Interviewer: The target is a BppU N-terminal domain-containing protein from Veillonella.

Target sequence: MAKKGKSHAAEYDFTLDQGSDYRFQLEIYNSDDTPKDITKNTYVCKIRRDAEDEEVLTEAVATIISNNIVEFHFRDEDTGNIDTDGLNYQELTEATYDILQITPDGEVTRLVNGFCSVSPGISYH

Starting nanobody, numbered sequentially along the chain: DVQLVESGGGLVQAGGSLRVSCAASGRTSSINTMGWFRQAPGKEREFVAAISLEQNIRYYADSVKGRFTISRDSAKNTVYLQMNSLKPEDTAVYYCAASRRSAFLSSPREDVYDYWGQGTQVTVSS

Computed backbone of the complex, before any changes:
């Protein structure tokens, strides 16, 4: 397999505060701009230290909330369990994430990828 | 290089609707994300909505969910922001922005965007 060159900037895309909830919603459309019926799909959003690392730092709970809207929820108990490299509140652990769509037929598509930073929790859950 | 030109701003009554447009020209094949920001007098510029051009995924700030819709034309050179149920708090200059980056969840961050328009004024009267 041909090796991809550097295609991503070394920047943080969003921040998870360890021990806090984080939610976001995506509205998904077909290429013809009609709402996509996603109600039979499965969505996966995992955070890892490196794209090639088998260890999952945490995973969002994905909930389909309408025909074309999916919500991802990183729960406070799940973000609280992340093993961070940081020594204080201001030091961030750099990680990667993606969002996969899986159809009932098992077809997998990567919808989104990027970087995530994890801010260590002071309260230590 | 990429140039972004907004249009469609104006004066509208509270509860009304308005559609703003952003036309992109130049080297548009490198653009992966387009978004809308707004800035009210005396406030920091804030994220409104973004669209992934390749995957056609849309993302909204909480303050506009259910009222605003971001969309694109089939050529993907123009994006729209349909603003319904407008409130006086929506009064702002609305800016179009474009990013070469594929990291869509960073779309609320201004530093992700490489290109910006001059803005279009939207005024919502009570």
């Amino acid at each position: 397999m041909a090796k991809k060159g550097k295609s991503h900037a070394a920047e943080y895309d969003f921040t998870l505060d360890q021990g806090s909830d984080y939610r976001f919603q995506l509205e998904i459309y077909n290429s013809d701009d009609t709402p996509k019926d996603i109600t039979k799909n499965t969505y996966v959003c995992k955070i890892r230290r490196d794209a090639e690392d088998e260890e999952v730092l945490t995973e969002a709970v994905a909930t389909i909330i309408s025909n074309n809207i999916v919500e991802f929820h990183f729960r406070d108990e799940d973000t609280g369990n992340i093993d961070t490299d940081g020594l204080n509140y201001q030091e961030l652990t750099e990680a990667t994430y993606d969002i996969l769509q899986i159809t009932p037929d098992g077809e997998v598509t990567r919808l989104v990828n990027g970087f995530c930073s994890v801010s260590p929790g002071i309260s230590y859950h | 290089d990429v140039q972004l030109v907004e249009s469609g701003g104006g004066l509208v009554q509270a509860g009304g609707s308005l559609r703003v447009s952003c036309a992109a020209s130049g080297r548009t094949s490198s653009i992966n994300t387009m978004g809308w920001f707004r800035q009210a007098p005396g406030k920091e510029r804030e994220f409104v909505a973004a669209i992934s051009l390749e995957q056609n995924i849309r993302y909204y700030a909480d303050s506009v969910k259910g009222r605003f819709t971001i969309s694109r034309d089939s050529a993907k050179n123009t994006v729209y922001l349909q603003m319904n149920s407008l409130k006086p708090e929506d009064t702002a200059v609305y800016y179009c922005a474009a990013s070469r980056r594929s990291a869509f969840l960073s779309s609320p961050r201004e530093d992700v965007y490489d290109y910006w328009g001059q803005g279009t004024q939207v005024t919502v009267s009570s």

All structures and binding outcomes here are computed, and none has been checked by experiment.

What does Ser102Gly do in the binder's CDR3?

Designer: It ranks higher and becomes the current lead. Neither residue holds steadily to the target, and the binder's neighboring Arg101 loses its salt bridge to target Glu11, so the contacts don't explain the gain. Glycine's flexibility may help the loop settle.

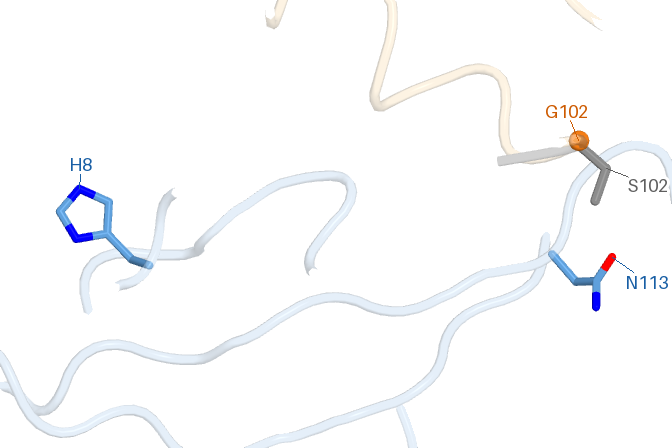
Ser102Gly near target His8 and Asn113, with the old side chain gray, the new one orange and target residues blue. Here and below, any dashes link polar atoms that lie close in one sampled model; the text goes by what most predictions agree on, which may be fewer bonds.

Interviewer: How about Arg101Ser with Asp111Arg, both in CDR3?

Designer: The calculation disfavors the pair. Position 101 only grazes target Glu11 either way, and Arg111 gives up the aspartate's faint contact with target Ala10. In CDR2, the binder's Asn56 loses its hydrogen bonds to target Asp33 and the Asn30 backbone. Either mutation could be responsible.

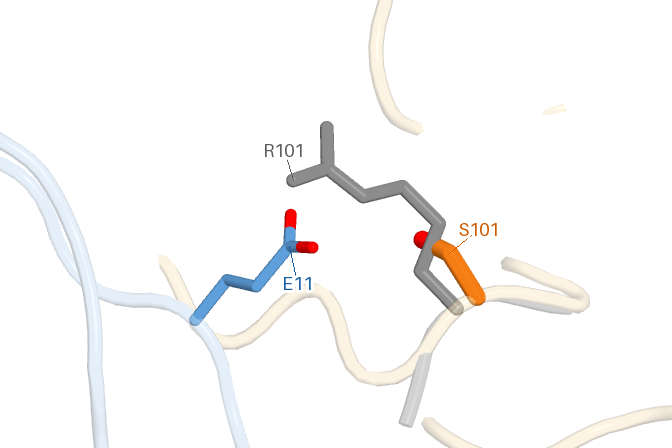
Arg101Ser and target Glu11, with the old binder overlaid on the new pose.

Interviewer: And Arg101Asn alone?

Designer: That ranks far lower. Asparagine also just brushes target Glu11, but the same hydrogen bonds from binder Asn56 disappear. Arginine's long, positive side chain may help orient the binder near this acidic stretch, even without a firm contact.

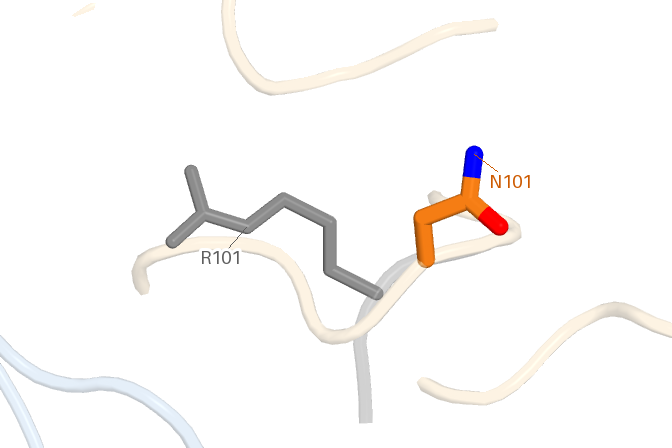
Arg101Asn, with the old binder overlaid on the new pose.

Interviewer: What about Arg58Leu in CDR2 with Arg109Tyr in CDR3?

Designer: They are strongly disfavored, and no reliable binding arrangement emerges. In the current lead, Arg58 pairs backbones with target Glu27, rests against Tyr29 and forms a salt bridge with Asp33. Arg109 hydrogen-bonds to the backbone at target Ala9 and Tyr12. Both loops lose a charged anchor, so I can't separate the effects.

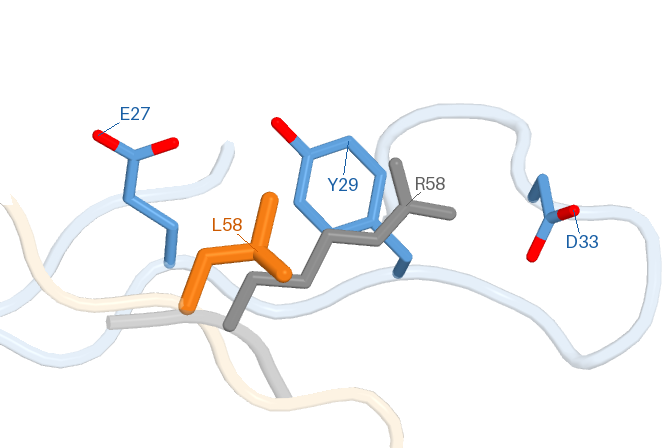
Arg58Leu with target Glu27, Tyr29 and Asp33.

Interviewer: What comes of Ala103Ser with Asp111Arg in CDR3?

Designer: This mutant ranks lower. Ser103 lightly touches target Glu11 as well as Asp13, which alanine already grazed. Arg111 gains a salt bridge to target Asp13 and contact with Phe115. But the binder shifts, its Leu105 leaves target Phe24, and its Asn56 again loses the bonds to Asn30 and Asp33. Those losses apparently outweigh the gains.

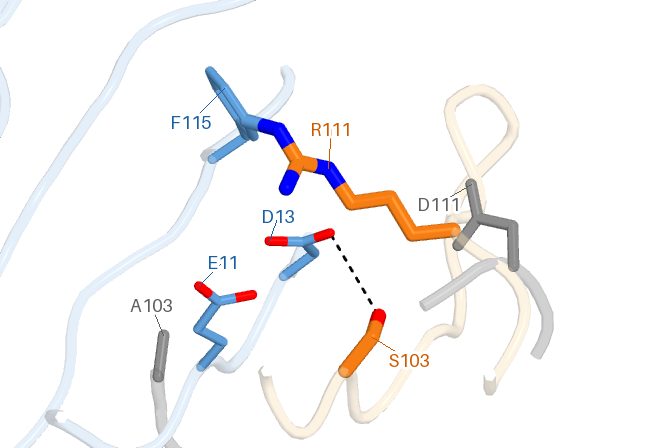
Ala103Ser and Asp111Arg near target Glu11, Asp13 and Phe115, with the old binder overlaid on the new pose.

Interviewer: Back in CDR2, how does Tyr59Trp fare?

Designer: It is disfavored. Tyrosine lies against target Phe24, whereas tryptophan only skims Gln25. The larger ring probably fits poorly along this strand, and a new contact between binder Arg72 and target Asp33 doesn't compensate.

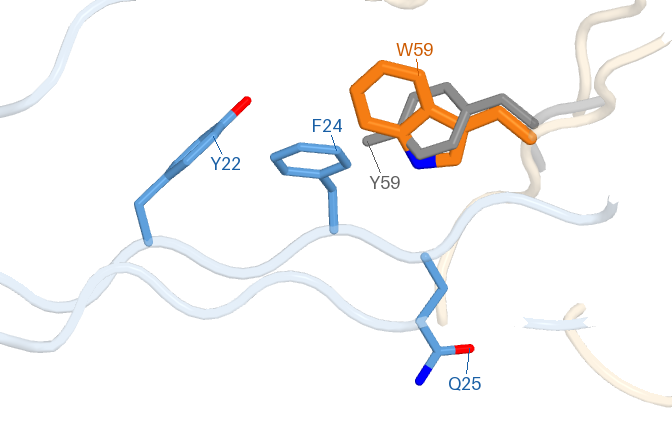
Tyr59Trp with target Tyr22, Phe24 and Gln25.

Interviewer: Suppose Arg58Asn is combined with Arg101Thr.

Designer: The design ranks much lower, with no dependable placement on the target. Asparagine can't reproduce Arg58's salt bridge to target Asp33, and threonine removes the charge near Glu11. Since replacing Arg101 alone was already costly, this doesn't isolate Arg58's contribution.

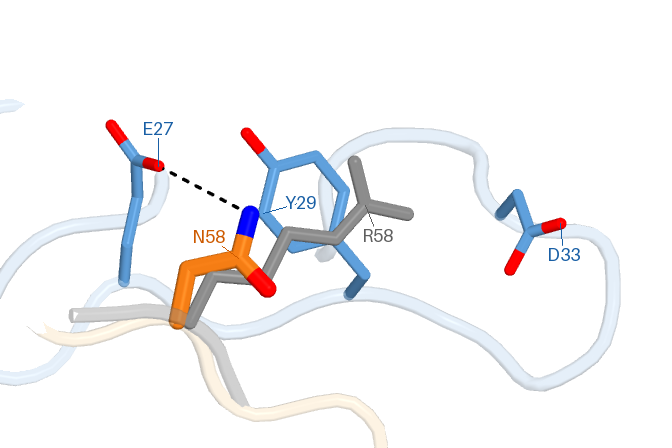
Arg58Asn with target Glu27, Tyr29 and Asp33.

Interviewer: What happens with just Asp111Asn?

Designer: It ranks lower. The faint contact with target Ala10 goes, and the binder moves. Its Glu54 and Gln55 now meet target His8 and Leu111, respectively, while its Asn56 loses the bonds to Asn30 and Asp33. Simply removing this negative charge doesn't help.

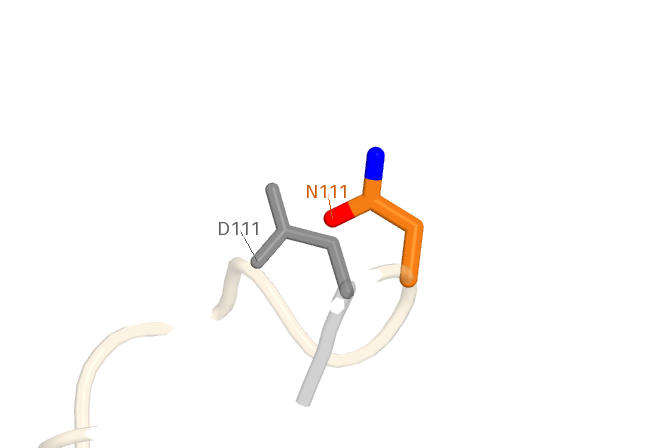
Asp111Asn, with the old binder overlaid on the new pose.

Interviewer: And Ser106Met, in CDR3?

Designer: The calculation favors it, so it joins Gly102 in the current lead. Serine sat against target Asp13, but methionine reaches Phe14, Phe24, Leu26 and Tyr97. A long, flexible, nonpolar side chain plausibly suits this hydrophobic cluster. As the binder shifts, its Tyr59 meets target Leu26 and its Ser107 takes over at Asp13, although its Leu105 leaves Phe24.

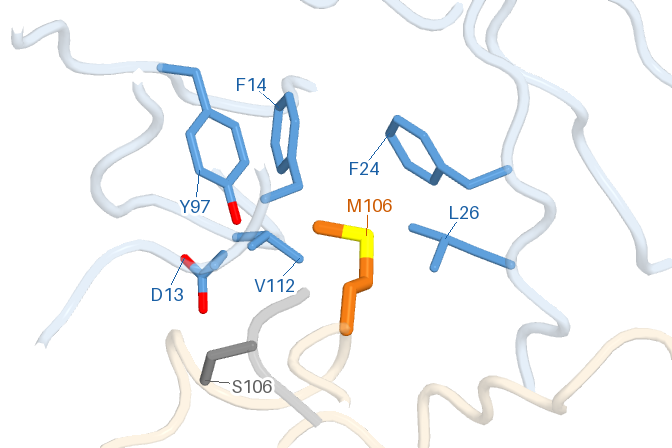
Ser106Met with target Asp13, Phe14, Phe24, Leu26, Tyr97 and Val112.

Interviewer: Where does Pro108Asn with Asp111Arg land?

Designer: Lower than the current lead. Pro108's light contact with target Asp13 vanishes, and position 111 merely trades a glancing touch on Ala10 for one on Glu11. Binder Arg109 gains contact with target Tyr12, but Ser107 lets go of Asp13. Proline may hold this part of CDR3 in shape, though its role isn't isolated.

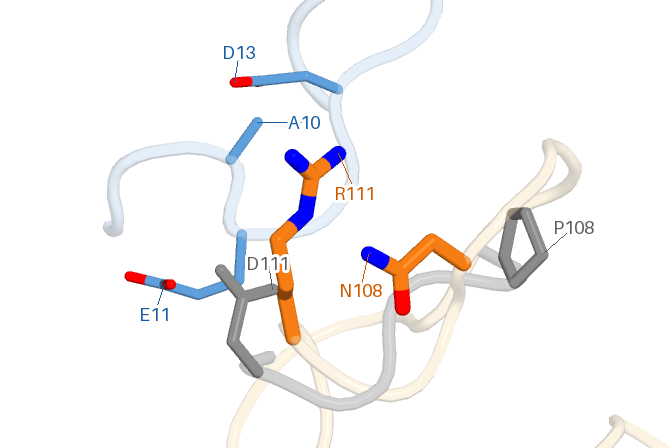
Pro108Asn and Asp111Arg near target Ala10, Glu11 and Asp13.

Interviewer: What does Gln55Gly do in CDR2?

Designer: It is disfavored. Glutamine grazes target Tyr29 and Leu111, and glycine keeps only the former. The binder repositions and picks up contacts with target His8, Tyr12 and Phe14, but its Asn56 loses the packing against Tyr29 and the bonds to Asn30 and Asp33. Glycine may loosen the turn that presents Asn56.

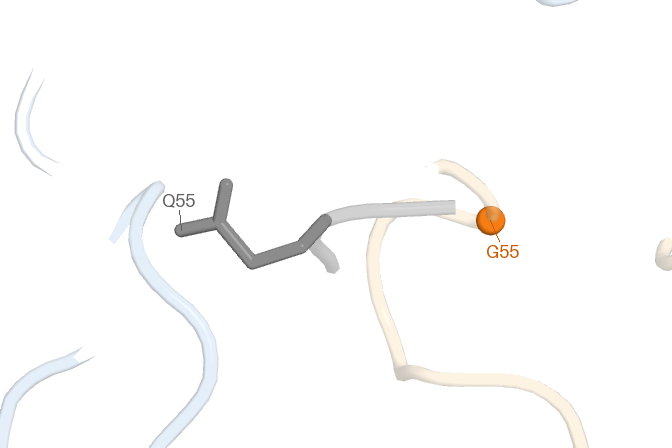
Gln55Gly, with the old binder overlaid on the new pose.

Interviewer: How about Arg100Leu with Asp111Arg in CDR3?

Designer: The ranking is essentially unchanged, so the current lead stays. Position 100 has no lasting target contact either way, while Arg111 settles against target Glu11. Binder Ile57 gains target Ile28, and binder Phe104 and Met106 reach target Val112, with Met106 leaving Leu26. The added contacts bring no net advantage.

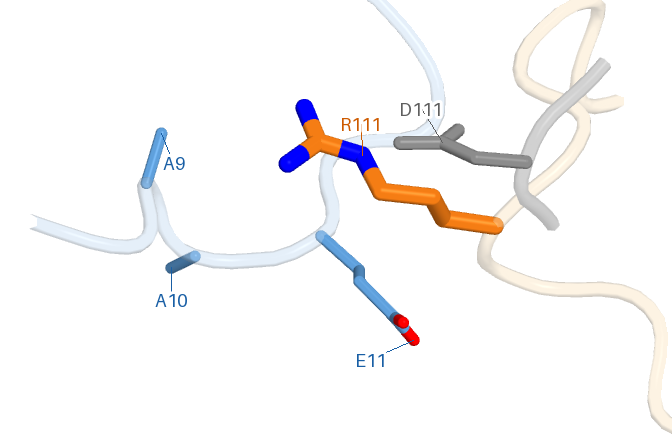
Asp111Arg with target Ala9, Ala10 and Glu11.

Interviewer: And Gln55Ser together with Asn56Lys?

Designer: That pair ranks far lower, and the model can't place the binder with confidence. Asn56 had paired backbones with target Tyr29, packed against it and bonded to Asn30 and Asp33. Lysine could complement Asp33's charge but may be too long for this arrangement. Losing Gln55 could also contribute.

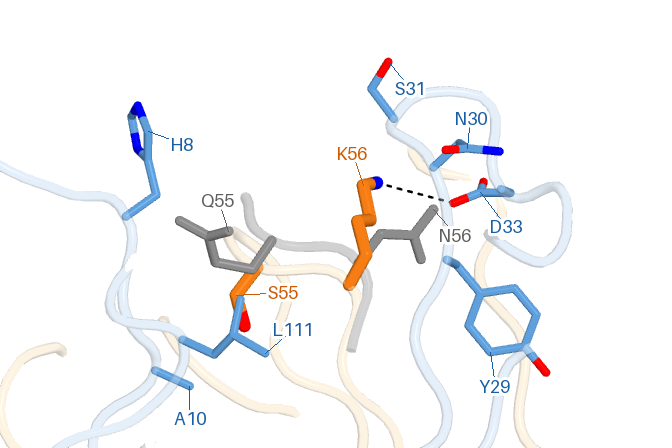
Gln55Ser and Asn56Lys near target Tyr29, Asn30, Asp33 and Leu111.

Interviewer: What about Leu105Val with Asp111Arg?

Designer: This mutant ranks higher and becomes the current lead. Valine drops leucine's marginal contacts with target Asp13 and Leu26, while Arg111 sits more firmly against Ala10 than aspartate did. Binder Ile57 gains target Ile28, Arg109 gains Tyr12, and Met106 exchanges Leu26 for target Val112. A smaller residue at 105 may let the loop seat better, but similar changes appeared in the neutral Arg100Leu pair, and neither mutation earns the credit alone.

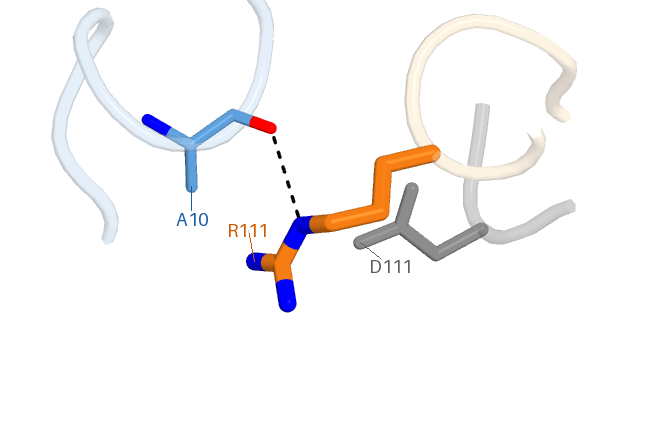
Asp111Arg with target Ala10.

Interviewer: What follows from Asn56Ala with Tyr59Glu in CDR2?

Designer: The calculation strongly disfavors them and finds no trustworthy complex. Alanine has no side-chain hydrogen bonds to offer around target Asn30 and Asp33, and glutamate puts a charge where tyrosine met hydrophobic Leu26. Either could be damaging.

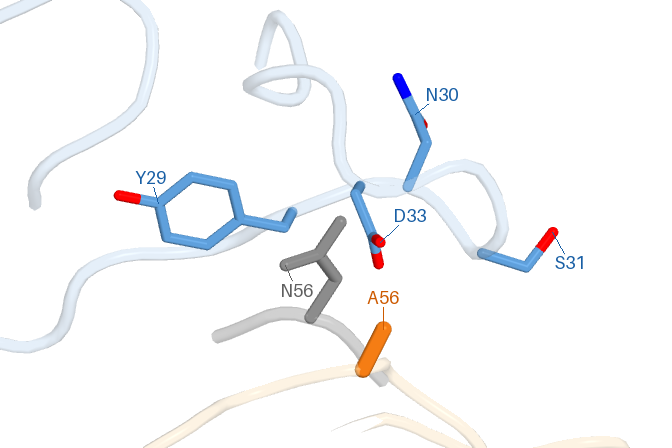
Asn56Ala with target Tyr29, Asn30, Ser31 and Asp33.

Interviewer: Which design is best overall?

Designer: The one carrying Ser102Gly, Leu105Val, Ser106Met and Asp111Arg. It ranks far higher than the starting nanobody, and its interface is predicted with confidence.

Final sequence: DVQLVESGGGLVQAGGSLRVSCAASGRTSSINTMGWFRQAPGKEREFVAAISLEQNIRYYADSVKGRFTISRDSAKNTVYLQMNSLKPEDTAVYYCAASRRGAFVMSPRERVYDYWGQGTQVTVSS

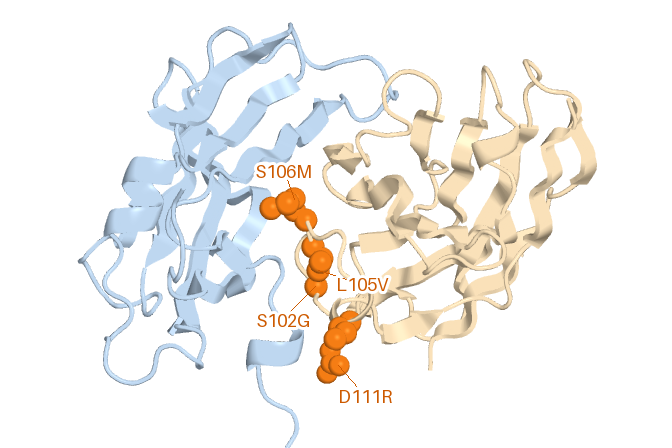
The final complex, with the target pale blue, the binder pale orange and side chains that differ from the start as orange spheres.

Interviewer: So what does this target want from a binder?

Designer: The predictions favor keeping CDR2 paired with the target strand at Glu27 and Tyr29. That means a compact hydrogen-bonding residue at binder position 56, nonpolar Ile57 against target Leu26, Ile28 and Leu111, and tyrosine at 59. Binder Arg58 and framework Arg72 supply positive charge for target Asp33.

In CDR3, they favor methionine at 106 for the target's Phe14, Phe24, Tyr97 and Val112, with glycine at 102. Binder Arg101 ends in a salt bridge with target Asp13, while Ser107 and Arg109 hydrogen-bond to the target backbone at Asp13 and Tyr12, respectively. Arg111 is favored only alongside Val105, among the combinations tried.

The predictions argue against shortening Arg101, enlarging Tyr59 to tryptophan, or placing glycine at 55 or asparagine at 111. Above all, they favor preserving Asn56's hydrogen bonds to target Asn30 and Asp33, since every mutant that loses them ranks lower, whatever it gains elsewhere.